# Mutating an antibody Fv against an Asn/Gln amidotransferase domain-containing protein

The target is an Asn/Gln amidotransferase domain-containing protein from Sterolibacteriaceae.

Target sequence: MAYSIDSKVGELLDNAAPRAVIDNLMPELATNPQIGMARGMSLKMIAGFSGGKITKEMLAAVNDELQKL

Starting Fv, numbered sequentially along each chain: VH: EVKLVESGEGLVKPGGSLKLSCAASGFISNSLALSWVRQTPEKRLDWVAYIFNLNNVLYYADTVKGRFTISRDNARNTLYLQMSSLKSEDTAMYYCTRIHLLKDGGYIDVWGTGTTVTVSS VL: DIVMTQSQKFMSTSVGDRVSVTCKASQNINNNLAWYQQKSGQSPKVVIYSASNRYSGVPDRFTGSGSGTDFTLTISNVQSEDLAEYFCHQSDPARFTFGGGTKLEIK

All structures and binding effects here are computational predictions, with no experimental measurements behind them.

## VH F52Y

VH F52Y is expected to reduce affinity sharply. In the starting design, Phe52 of CDR-H2 rests against target Met41 and Phe49. Tyrosine adds only a hydroxyl, yet the mutant cannot be placed reliably on the target. This greasy site probably lacks room or a partner for a polar group.

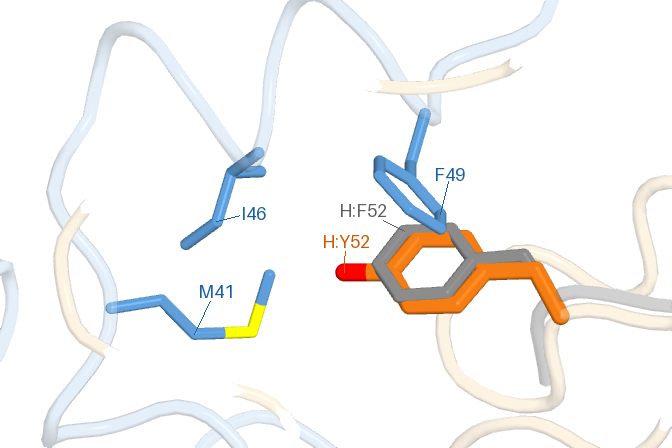
VH F52Y near target Met41, Ile46 and Phe49, with the old side chain gray, the new one orange and target residues blue. Only one of the repeated predictions is pictured each time, with dashes for its possible hydrogen bonds; a bond that most other predictions lack is treated as absent in the text.

## VH N55F

Predicted affinity increases with VH N55F. Asn55 of CDR-H2 only grazes target Ser50 and Lys53, whereas phenylalanine nestles against both and reaches Leu29, Ile46 and Ile54. The ring likely covers hydrophobic surface that the small, polar asparagine leaves unused. This mutant becomes the current lead.

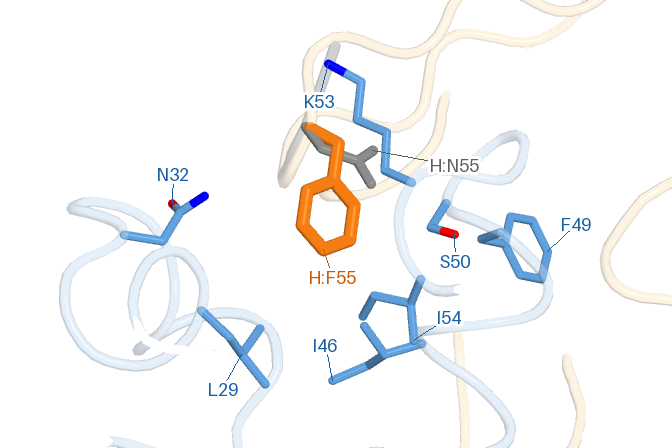
VH N55F with target Leu29, Asn32, Ile46, Phe49, Ser50, Lys53 and Ile54.

## VL F96W

VL F96W leaves predicted affinity essentially unchanged. Either ring at this CDR-L3 position leans on target Phe49, and the larger one finds no new partner. The current lead keeps Phe96.

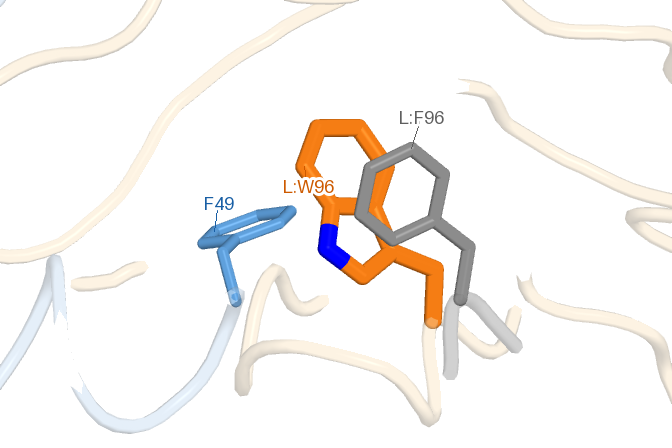
VL F96W beside target Phe49.

## VL N53S

No appreciable change in affinity is expected from VL N53S. Neither asparagine nor serine at this CDR-L2 position makes lasting contact with the target, and the mutation is not kept.

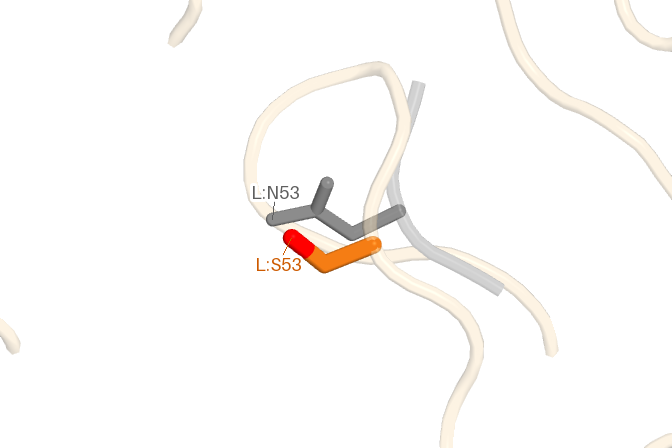
VL N53S, with no target residue near enough to be drawn.

## VH N30S

With VH N30S, predicted affinity holds steady. This CDR-H1 position just brushes target Met37 with either small polar side chain, so Asn30 stays.

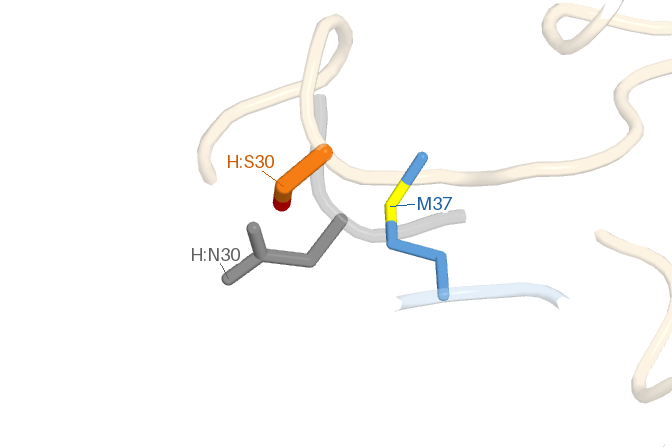
VH N30S beside target Met37.

## VH L32F/Y50Q and VL A94L/F96M

Predicted affinity decreases steeply for VH L32F/Y50Q with VL A94L/F96M. VH Leu32 sits against target Met37 and Ala38, but its replacement only skims Met37. VH Gln50 keeps little of the tyrosine's contact with target Phe49, and VL Met96 loses touch with the target.

In exchange, VL Leu94 settles against target Gly48, while VH Phe55 gains target Phe49 and gives up Lys53. Stripping aromatic rings from around Phe49 is a plausible cause of the drop, though no single mutation can be blamed. The set is discarded.

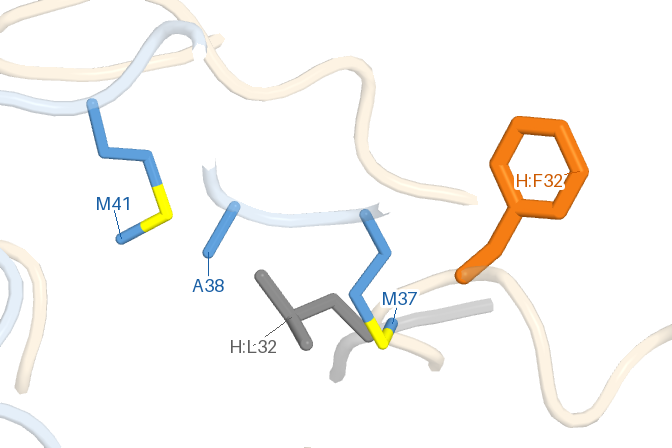
VH L32F with target Met37, Ala38 and Met41.

## VH F52L

VH F52L is expected to reduce affinity greatly. Leucine preserves the hydrophobic character of the ring that meets target Met41 and Phe49, but the modelled complex becomes uncertain. Taken with the tyrosine result, this suggests that the site needs a flat ring with a nonpolar tip. Phe52 stays.

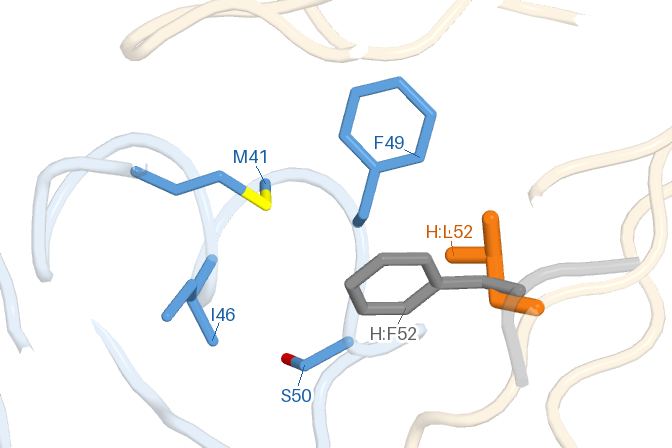
VH F52L, laid onto the earlier design's pose, with target Met41, Ile46, Phe49 and Ser50.

## VH V57T

Predicted affinity is about the same after VH V57T. Val57 of CDR-H2 lies against target Ser50 and Gly51, and the similarly shaped threonine retains only Ser50. The Gly51 contact seems to matter little, and the current lead is unchanged.

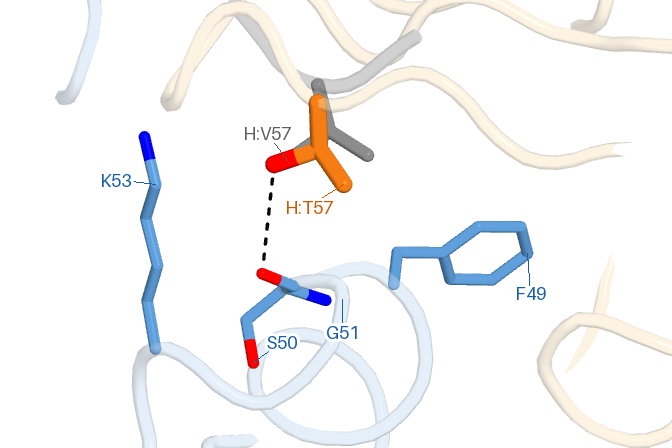
VH V57T with target Phe49, Ser50, Gly51 and Lys53.

## VH N30Y/K103F and VL P93G/F96W

Combining VH N30Y/K103F with VL P93G/F96W is expected to reduce affinity. VH Lys103 in CDR-H3 hydrogen-bonds to the backbone of target Asp6 and uses its own backbone to bond with Ser42. Phenylalanine still lies along this loop surface and keeps the backbone-to-backbone bond, but the other bonds disappear, as does the one from VH Asp104 to target Ser42.

VL Pro93 contacts target Met45, Gly48 and Phe49, whereas VL Gly93 and Trp96 merely graze Phe49. VH Tyr30 stays marginal at target Met37, and VH Leu101 gains target Met45. Lost hydrogen bonds and looser CDR-L3 packing may both contribute, and the set is dropped.

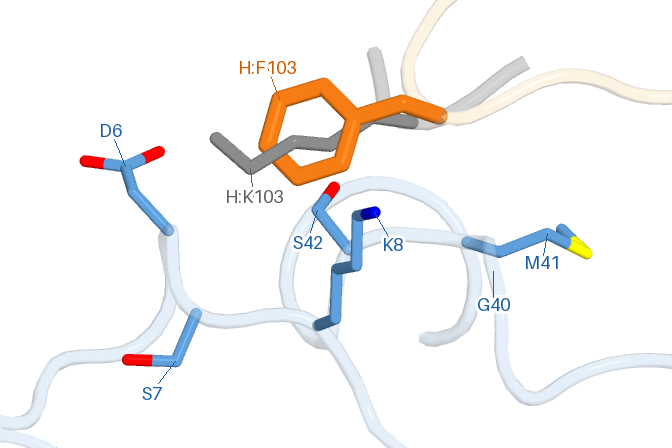
VH K103F with target Asp6, Ser7, Lys8, Gly40, Met41 and Ser42.

## VH N30L/L32W/Y50W/L54F

A large decrease in predicted affinity follows VH N30L/L32W/Y50W/L54F. In the current lead, VH Leu54 fits among target Asn32, Gln34, Ile35 and Ile46, with its backbone bonded to Asn32. VH Leu32 and Tyr50 are also already in close contact with the target.

Enlarging these residues together may overcrowd the interface, but the mutant has no dependable modelled arrangement in which to check that. None of its mutations is kept.

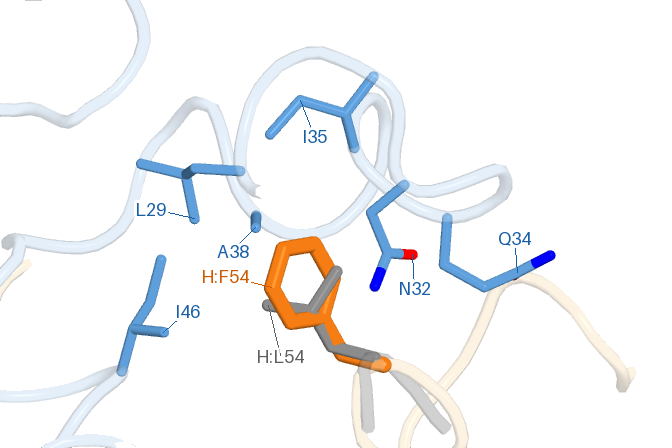
VH L54F with target Leu29, Asn32, Gln34, Ile35, Ala38 and Ile46.

## VH Y50F

VH Y50F is expected to have little effect on affinity. The CDR-H2 ring meets target Phe49 with or without its hydroxyl, so the ring appears to be what counts in this design. Tyr50 is retained.

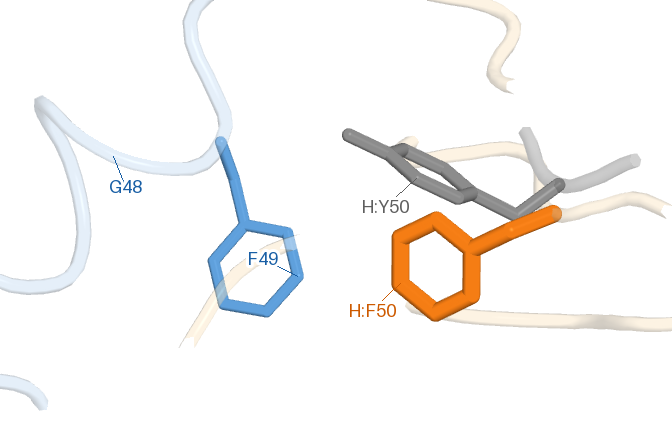
VH Y50F with target Gly48 and Phe49.

## VL A94G

Predicted affinity hardly moves with VL A94G. Removing this CDR-L3 methyl group costs only a faint contact with target Gly48. The current lead keeps Ala94.

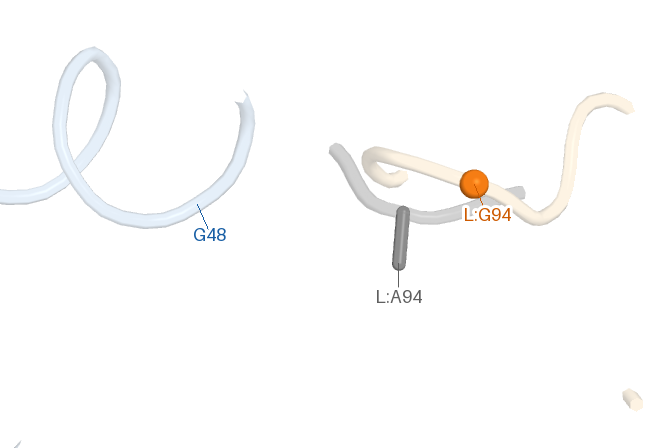
VL A94G beside target Gly48.

## VH S29G

VH S29G is neutral for predicted affinity. Ser29 in CDR-H1 skims target Met37, and glycine comes fleetingly near both Gln34 and Met37. Neither engages the target firmly, and Ser29 remains.

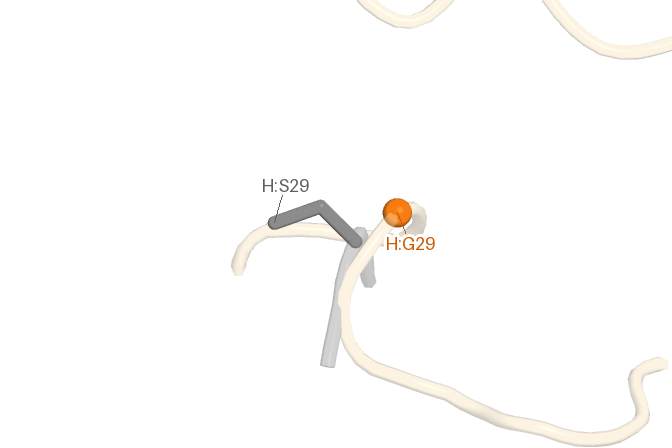
VH S29G, with no target residue close enough to appear.

## VH S31I/N53A/L101F and VL P93L

VH S31I/N53A/L101F with VL P93L is expected to enhance affinity. VH Leu101 in CDR-H3 contacts target Met41 and Phe49, and phenylalanine extends that reach to Met45. VH Ile31 remains peripheral at target Met37, as does VH Ala53 at Gln34 and Met37.

There are losses too. VL Leu93 gives up the proline's contacts, VH Leu54 loses its backbone bond to target Asn32, and VH Phe55 leaves target Ile46. An aromatic ring suits flexible methionines and a neighboring phenylalanine, making L101F an attractive explanation, but it is never tested alone. The whole set passes into the current lead.

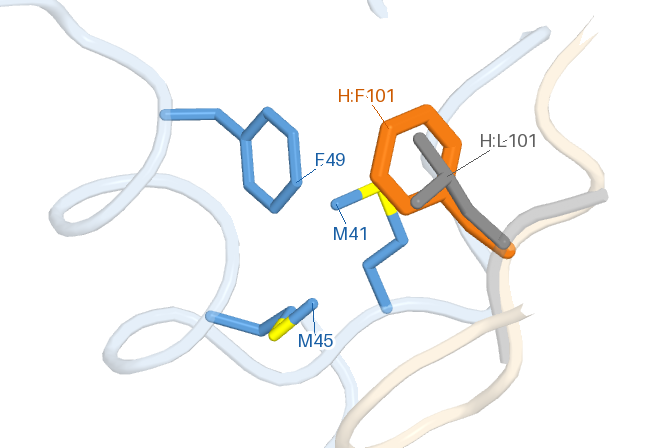
VH L101F with target Met41, Met45 and Phe49.

## VH G106A

Predicted affinity increases with VH G106A. Gly106 in CDR-H3 lightly touches target Met45, and alanine brushes Phe49 as well. Such faint contacts do not fully explain the gain, and alanine may also help by restricting the loop's flexibility. Ala106 joins the current lead.

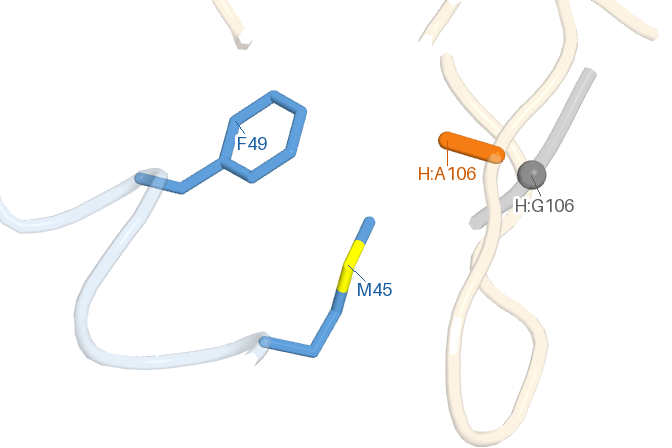
VH G106A with target Met45 and Phe49.

## VH I31P/F52Y/I99V and VL A94R

For VH I31P/F52Y/I99V with VL A94R, predicted affinity decreases markedly. VH Tyr52 keeps target Phe49 but loses Met41. In the current lead, VL Ala94 rests on target Phe49 and VH Tyr50 hydrogen-bonds to that residue's backbone. Here the bond is gone, and VL Arg94 only grazes target Gly48 and Phe49.

VH Pro31 remains marginal, and position 99 makes no lasting target contact either way. CDR-H2 gains contacts with target Gln34, Ile46 and Gly51, while VH Phe55 loses target Glu28. F52Y is the leading suspect given its earlier result alone, although the others may contribute. The set is not adopted.

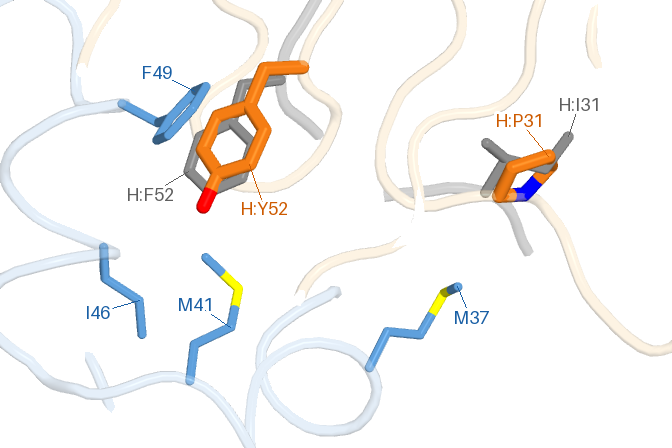
VH F52Y and I31P with target Met37, Met41, Ile46 and Phe49.

## VH L32F/Y50R/A106D and VL F96L

VH L32F/Y50R/A106D with VL F96L is expected to reduce affinity severely. The mutations remove the VH Tyr50 and VL Phe96 rings from target Phe49, introduce charges near it, and enlarge the residue facing Met37 and Ala38. Charges are costly to bury against nonpolar surface, but with no trustworthy model of this complex, that explanation is tentative. The current lead stands.

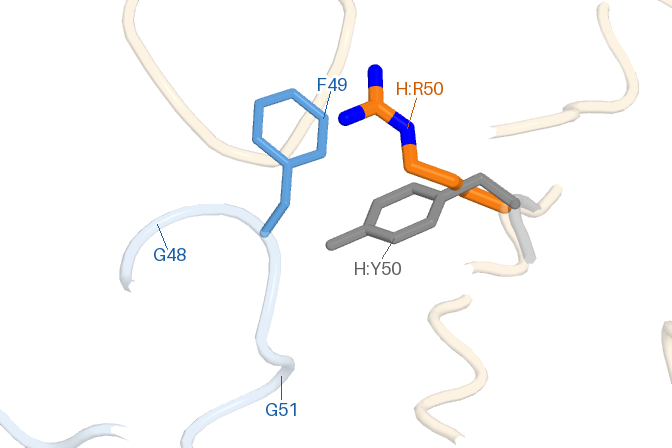
VH Y50R, laid onto the earlier design's pose, with target Gly48, Phe49 and Gly51.

## The final design and what the target wants

The best design carries VH S31I/N53A/N55F/L101F/G106A and VL P93L. Its predicted affinity is far above that of the starting Fv, and its interface is modelled with confidence.

Final Fv: VH: EVKLVESGEGLVKPGGSLKLSCAASGFISNILALSWVRQTPEKRLDWVAYIFALFNVLYYADTVKGRFTISRDNARNTLYLQMSSLKSEDTAMYYCTRIHFLKDGAYIDVWGTGTTVTVSS VL: DIVMTQSQKFMSTSVGDRVSVTCKASQNINNNLAWYQQKSGQSPKVVIYSASNRYSGVPDRFTGSGSGTDFTLTISNVQSEDLAEYFCHQSDLARFTFGGGTKLEIK

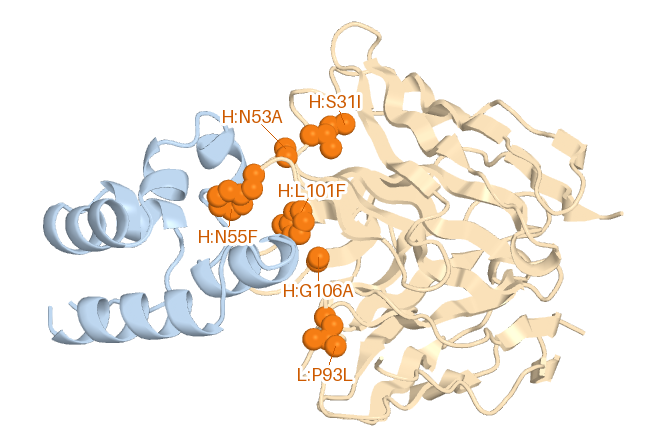
The final complex, with the target pale blue, the binder pale orange and side chains that differ from the start as orange spheres.

The predictions favor aromatic rings around the target's helical Phe49 and nearby Met41 and Met45, supplied by VH Tyr50, Phe52 and Phe101 and VL Phe96. VH position 52 appears to need phenylalanine specifically, while phenylalanine at VH 50 and tryptophan at VL 96 are each tolerated in an earlier lead. Phenylalanine at VH 55, reaching target Leu29 and Ile54, and alanine at VH 106 each enhance predicted affinity as single mutations.

They also favor keeping medium-sized leucines at VH 32, facing target Met37 and Ala38, and at VH 54, facing Ile35 and Ile46. The target's Asp6 and Ser42 loops appear to suit the hydrogen bonds of VH Lys103 and Asp104, although Asp104 sits close to the like-charged Asp6. Evidence for these preferences comes only from combined mutations.

The changes to avoid, as far as the predictions show, are tyrosine or leucine at VH 52 and combinations that crowd the leucine sites or replace the rings around target Phe49 with polar or charged groups. Conservative swaps at VH 29, 30 and 57 or VL 53 and 94 offer little predicted gain.